# A minibinder at the surface of a methyltransferase

The target was a class I SAM-dependent methyltransferase from Aliamphritea, possibly one domain of a longer protein. Its site combined a basic helix, an aromatic patch and loops with exposed backbone. All structures and binding outcomes here came from computation, not experiment.

Target sequence: MQQDRIKWDQRYAGKPSVRPGTPKILLQEWRHLKPGSVLDIASGDGAASLFLAGQGFNVTAADISAAGLERLAGFAAADGVTVSTCCLDLDDYSELQRLGNFDNIVMSYFKPAPELLAVLSGLLLPGGRIWLATFNQRQHQLQGFSARFCLSEAELSGFAGQDATGLKLLQYNCHDDDDGGIDSYLFERSIA

The starting binder had 81 residues: SALSERAQYLLELLFKAQRDADRSGDEEIAREAKRLIDVVEAALRRNARGGPPPPPDPDGISQYDWFWMMEDSVDELLARQ

A model of the two together, with the target as the first chain:
């Protein structure tokens, strides 16, 4: 939405010029990704993208905020890595479908609607994978993060096996601690 | 600090939301406002005692990201009224 673009542009404009840290769960689980290309959805200023580019993936970062992507590009240059950036609205599926096909799709700190997840499954190459990780209900309960952004227990487990997706669920993990929690999912598109 | 001013602003919005929900009898919104007030106040008390800024989340996002998530929660609550 246009209001989301304005909000996030303002947030990044006020953020210090400090490189984002790598998501902890991605550090633990990134080796489940297939070699090759990665589409980073809702990349922000590059927490996942910068790490994955540093590991040798061909990364494309998609985000609604031009300001966030400009920050990402600056950090990538400082790291000596390349990340392709695309400023687009994730509610505009035609823009997503023009991005091409990928070995992997990654979502950190972003809860996709079922419709978006179905669209993204269509952007995977055969045998390609979707990895996502974001806050769960424990994070909502303990830190007050909006319930709309937090996954319920096994919320996305039923997505696999639907005819439109061709995905199977390889892994679902709950990463809870004293302060909250993050759930992660790994899906794979069938080779056929 | 700038972070303390942001948190204080969120508290002002939350106190207003709580009063409005009490006036209209919306117990769920009033309860949620109080929960968010408690979270933000606890973070401010810890910081005022010389402790670290608002508690880290399990994935180590910045304090700015934490406050943005709280801001989104407050905006969502206000939109329900």
């Amino acid at each position: 939405m246009q209001q989301d673009r304005i909000k996030w542009d303002q947030r990044y404009a006020g953020k210090p010029s400090v490189r984002p840290g790598t998501p902890k769960i991605l550090l633990q689980e990134w080796r489940h990704l297939k070699p090759g290309s990665v589409l980073d959805i809702a990349s922000g200023d590059g927490a996942a993208s910068l790490f994955l580019a540093g590991q040798g993936f061909n990364v494309t970062a998609a985000d609604i905020s031009a300001a966030g992507l400009e920050r990402l590009a600056g950090f990538a240059a400082a790291d000596g890595v390349t990340v392709s950036t695309c400023c687009l609205d994730l509610d505009d599926y035609s823009e997503l479908q023009r991005l091409g096909n990928f070995d992997n799709i990654v979502m950190s700190y972003f809860k996709p609607a079922p419709e978006l997840l179905a669209v993204l499954s269509g952007l995977l190459l055969p045998g390609g994978r979707i990895w996502l990780a974001t806050f769960n209900q424990r994070q909502h309960q303990l830190q007050g993060f909006s319930a709309r952004f937090c996954l319920s227990e096994a919320e996305l487990s039923g997505f696999a096996g639907q005819d439109a997706t061709g995905l199977k669920l390889l892994q679902y993990n709950c990463h809870d601690d004293d302060d909250g929690g993050i759930d992660s999912y790994l899906f794979e598109r069938s080779i056929a | 600090s700038a972070l303390s001013e942001r948190a204080q602003y969120l508290l002002e919005l939350l106190f207003k939301a709580q009063r409005d929900a009490d006036r209209s009898g919306d117990e769920e919104i009033a309860r949620e406002a109080k929960r968010l007030i408690d979270v933000v106040e606890a973070a401010l008390r810890r910081n005022a005692r010389g402790g670290p800024p608002p508690p880290p989340d399990p994935d180590g996002i910045s304090q700015y990201d934490w406050f943005w998530m709280m801001e989104d929660s407050v905006d969502e609550l206000l939109a329900r009224q």

Binder helix 3 ran past the target's K7, R11 and K15 and across its F135, F145 and F149. The preceding loop lay near target K24 and Y109, while helix 2 met target H140 to G144. Each round applied swaps to the working design, the best binder so far, and was judged against it.

## The long loop and helix 3

Round 1 tried P56N, and predicted binding was essentially unchanged. This loop proline had only grazed target D179, and asparagine merely brushed target V18, R19 and G21. Neither seemed to contribute much, and the proline stayed.

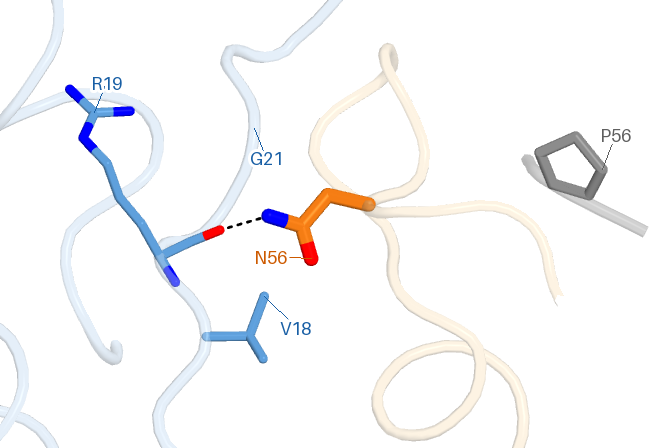
P56N near target V18, R19 and G21, with the old binder laid onto the new pose; close-ups show old side chains gray, new ones orange and target residues blue. The close-ups each come from a single predicted structure, whose polar contacts are dashed; the description keeps to bonds found in a majority of the models.

In round 2, I61M+Y64H+D72Q underperformed badly in silico. Binder I61 had packed against target Y109, F135 and F145, Y64 against target P16, and D72 had formed salt bridges with target K7 and R11. Neutral glutamine could not supply that charge pairing, a possible cause, but the variant had no reliable pose to inspect.

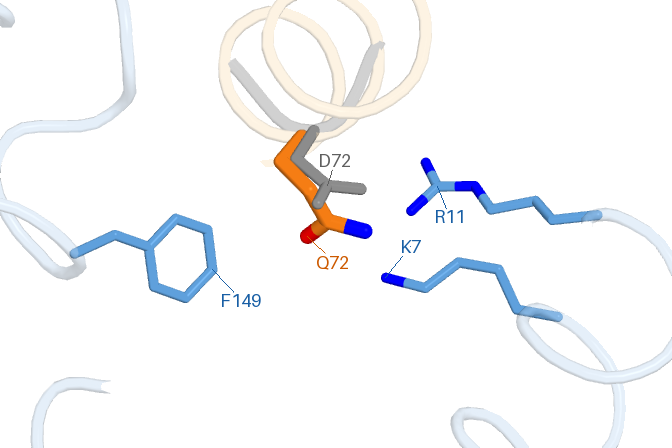
D72Q with target K7, R11 and F149, the variant laid onto the earlier pose.

With D59Q+Y64F+E76R in round 3, predicted affinity decreased sharply. Binder D59 had hydrogen-bonded to target Y109 and the backbone of K24 and I25, while E76 had paired with target R148. The model could not place the variant with confidence, though setting arginine opposite arginine plausibly added repulsion.

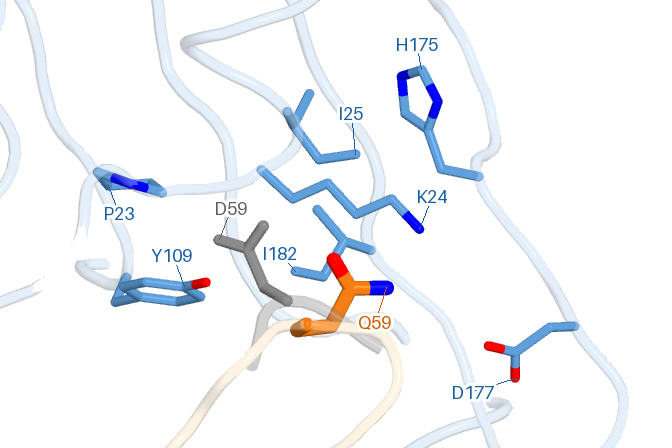
D59Q among target K24, I25, Y109 and their neighbours.

Round 4 brought Y64L+D72W+S73T, and the modelled interface deteriorated, leaving the pose uncertain. Tryptophan put bulk in place of the acid facing target K7 and R11. Threonine added a branch where serine had bonded to the backbone of target G144 and S146. Either could have interfered, as could losing the tyrosine.

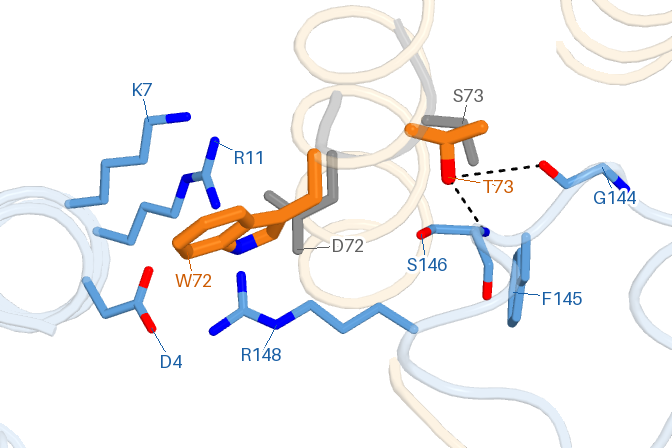
D72W and S73T with target K7, R11, G144 and S146.

Y64N+E71N+D72N, in round 5, made predicted binding much weaker, again without a dependable pose. Binder E71 and D72 had both paired with target R11, and asparagine neutralized both. The shared loss of D72 in rounds 2, 4 and 5 suggested that its charge mattered, although Y64 had changed each time too.

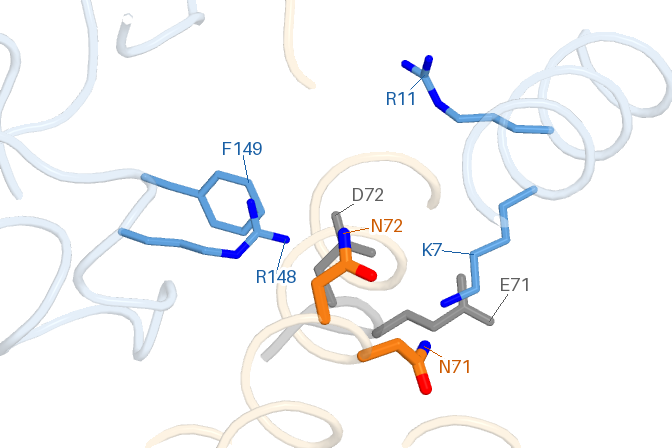
D72N and E71N beside target K7 and R11.

Round 6 combined P56D+M69E+E76L and underperformed by a wide margin in silico. No trustworthy pose emerged. Binder M69 had nestled among target F135, F145 and F149, where burying a glutamate would probably be costly, and leucine at 76 could not pair with target R148.

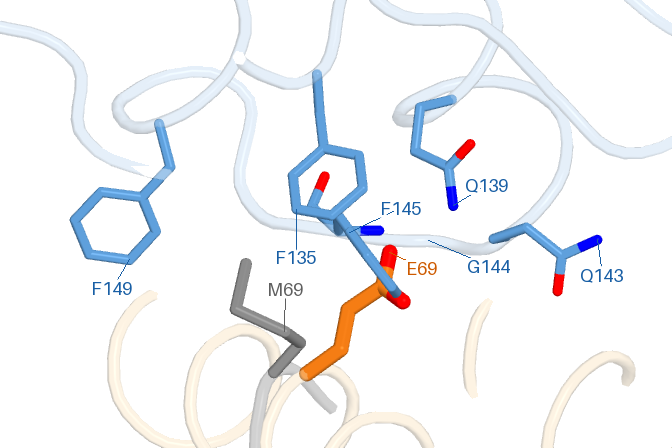
M69E by target F135, F145 and F149, the variant laid onto the earlier pose.

S73A left predicted affinity about level in round 7. Alanine gave up the serine's hydrogen bonds to the backbone of target G144 and S146 and only skimmed those residues, so the bonds appeared dispensable. The starting binder remained the working design.

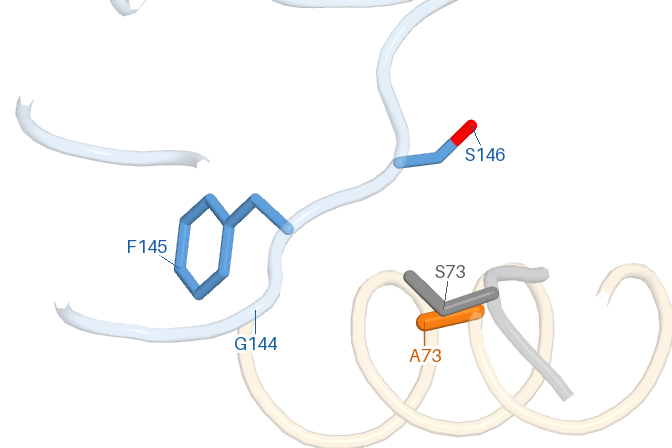
S73A next to target G144, F145 and S146.

## Around target Q143 and R148

Round 8 tried V39S, and the modelled interface improved. In helix 2, valine had rested against target Q143, whereas serine hydrogen-bonded to its backbone. A small hydroxyl can suit exposed backbone, but contacts also shifted at binder R35, D59 and Y64, so the cause was uncertain. The working design took S39.

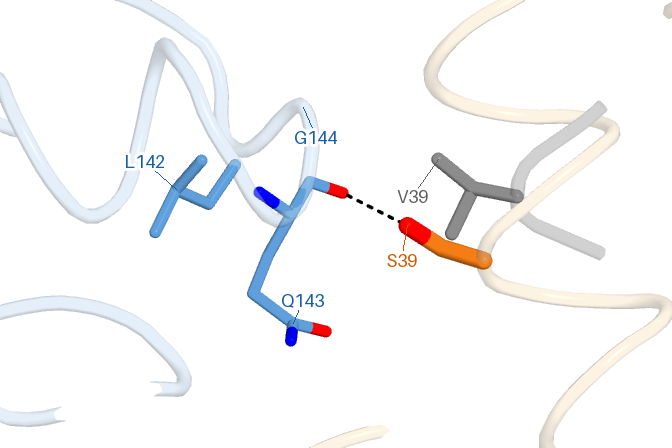
V39S alongside target L142, Q143 and G144.

In round 9, N47L+P58K+E76D outperformed the working design in silico, and all three swaps were kept. The shorter acid at 76 retained the salt bridge to target R148 and made a hydrogen bond to target S146, perhaps fitting that polar edge better. Neither L47 nor K58 held a persistent target contact at this stage, and no swap could be credited alone.

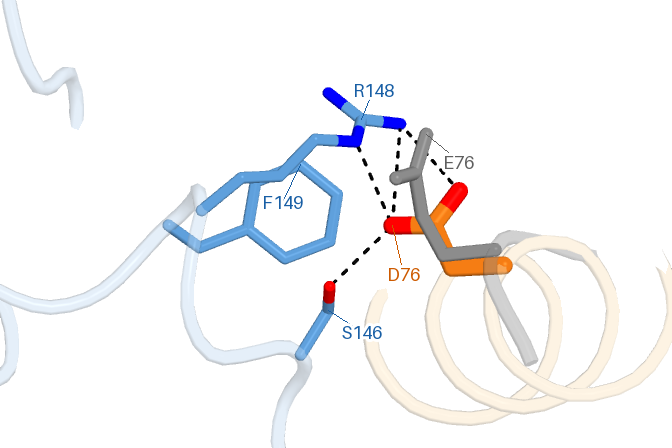
E76D with target S146, R148 and F149.

The reversal S39V, in round 10, made little difference to predicted binding. Packing against target Q143 returned in place of the backbone hydrogen bond. Serine stayed, but its earlier advantage evidently did not hold in this background, which argued against that bond being essential.

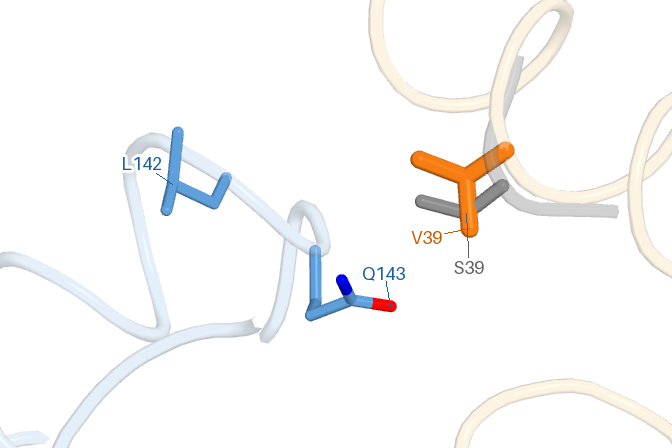
S39V beside target L142 and Q143.

## The aromatic patch and its borders

Predicted affinity increased with D59N+W68F+M69I in round 11. Asparagine preserved the backbone-mediated bonds to target K24 and Y109 while removing a negative charge near target D177, which may have relieved repulsion. The smaller F68 still packed on target W8 and R11 but let go of Y12 and K15, and I69 kept target F135 and F145 but not F149. Their separate effects were unresolved, and all three entered the working design.

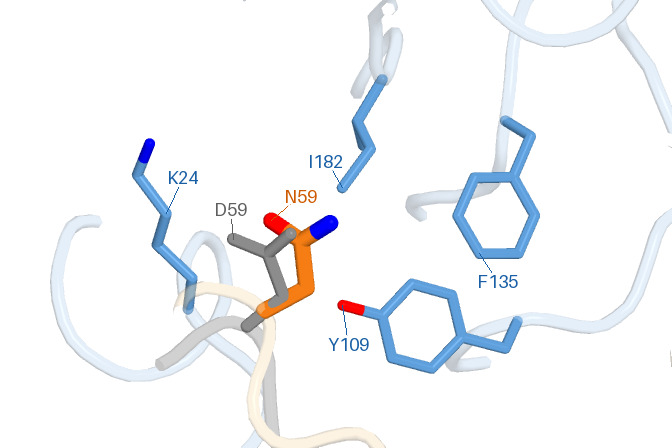
D59N amid target K24, Y109, F135 and I182.

Round 12 tested M70F, and predicted binding was weaker. Both side chains lay against target F145, so the contacts did not explain the decline. A rigid ring may have fitted less readily than flexible methionine, which was retained.

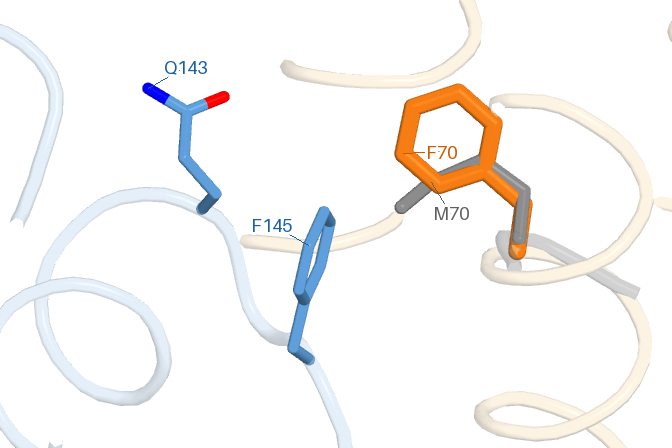
M70F near target Q143 and F145.

With W66L in round 13, the modelled interface was about as good as before. Leucine packed on target F145 just as tryptophan had, suggesting that a large ring was unnecessary here. The swap was not adopted.

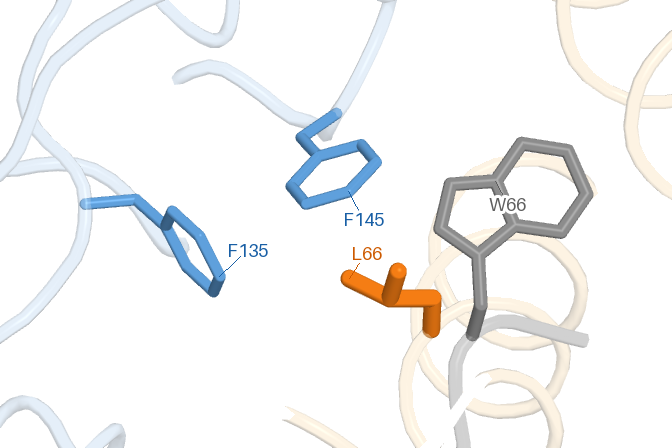
W66L by target F135 and F145.

Y64E performed on a par with the working design in silico in round 14 and was set aside. Glutamate leaned on target K15 and P16 like the tyrosine. This tolerance hinted that the companion swaps mattered more in rounds 2 to 5, although those had tested other residues at 64.

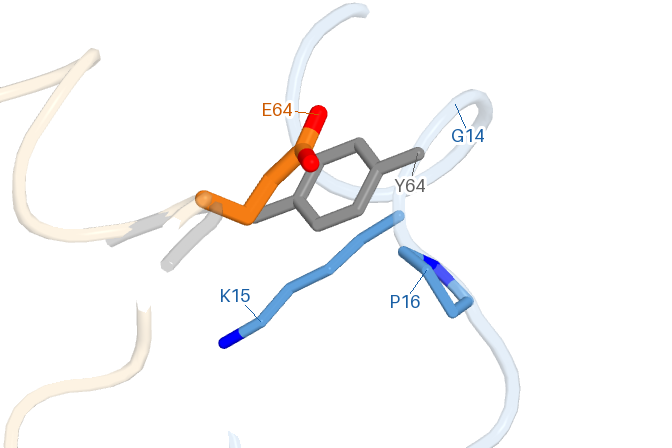
Y64E with target G14, K15 and P16.

In round 15, G60K+F68Y+E71K decreased predicted affinity and was dropped. Lysine at 71 turned a salt bridge with target R11 into a meeting of like charges, a likely contributor. Y68 also lost packing on target W8 and the backbone-mediated bond to R11. Position 60 hardly reached target G21 and T22 either way, but neighbouring N59 lost its bond to target K24.

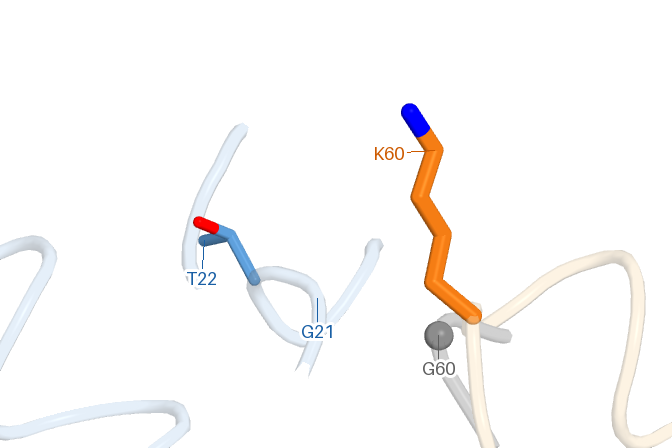
G60K near target G21 and T22.

After S39G+N59A+D65E in round 16, the modelled interface deteriorated greatly, and the swaps were discarded. Glycine lost contact with target Q143 and may have loosened helix 2. A59 touched target F135 and still bonded to Y109, but lost the backbone bond to K24. E65 kept the aspartate's salt bridge with target K15, making the other two swaps likelier causes.

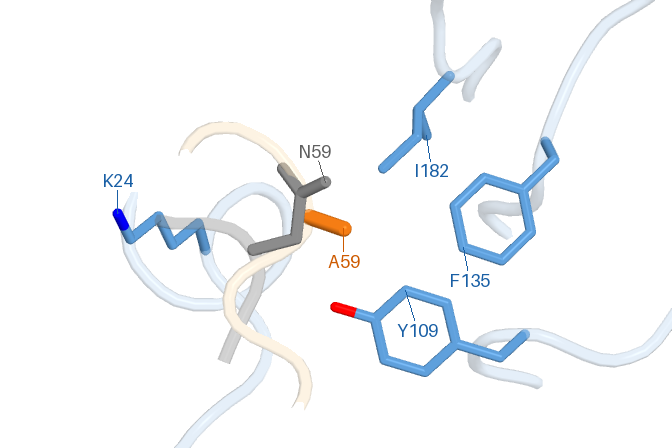
N59A among target K24, Y109, F135 and I182.

## Helices 2 and 1

Round 17 introduced R35I, and predicted binding was stronger. Arginine had lain against target Q141, whereas isoleucine packed on target Q143. A compact hydrophobic side chain may have covered that glutamine's carbon stem at less cost than ordering a long, charged one. The swap was carried forward.

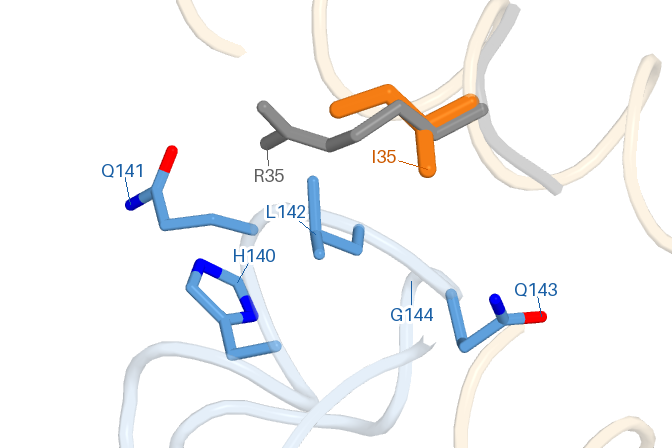
R35I along target H140 to G144.

L13R, in round 18, had no clear effect on predicted affinity. Neither side chain at this helix 1 position made lasting contact with the target, consistent with the result. Leucine stayed.

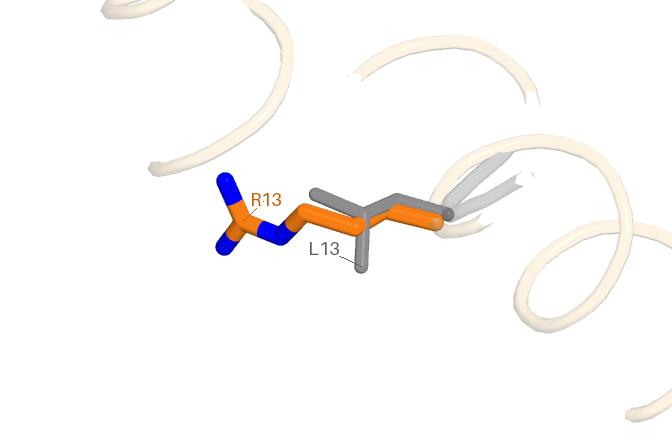
L13R, with no target residue close enough to draw.

## The whole interface

The best design came from round 17 and carried R35I+V39S+N47L+P58K+D59N+W68F+M69I+E76D. It far outperformed the starting binder in silico, with a confidently modelled interface. In that model, binder K58 formed salt bridges with target D177 and D179, while S39 showed no steady contact.

Final sequence: SALSERAQYLLELLFKAQRDADRSGDEEIAREAKILIDSVEAALRRLARGGPPPPPDKNGISQYDWFFIMEDSVDDLLARQ

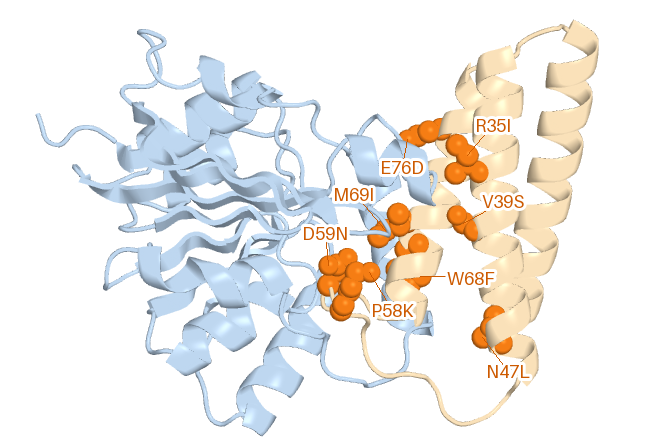
The final complex, target pale blue and binder pale orange, with side chains that differ from the start as orange spheres.

The predictions favored a binder with hydrophobic side chains at the centre and acids around them. Binder I61, I69 and M70 covered the target's Y109, F135 and F145, with F68 against its W8 and R11. Acids at binder 65, 71, 72 and 76 met target K15, R11, K7 and R148. Near the target's acidic D177 and D179, the models favored neutral N59 and basic K58, though these arrived in combined swaps. On helix 2, isoleucine at 35 was preferred over arginine, and either serine or valine served at 39.

Positions 13, 56, 64, 66 and 73 each tolerated the single swap tested there. The predictions disfavored phenylalanine at 70 and, on the less certain evidence of combined swaps, removing or reversing the acids at 71, 72 and 76, burying charge at 69, glycine at 39, and glutamine or alanine at 59.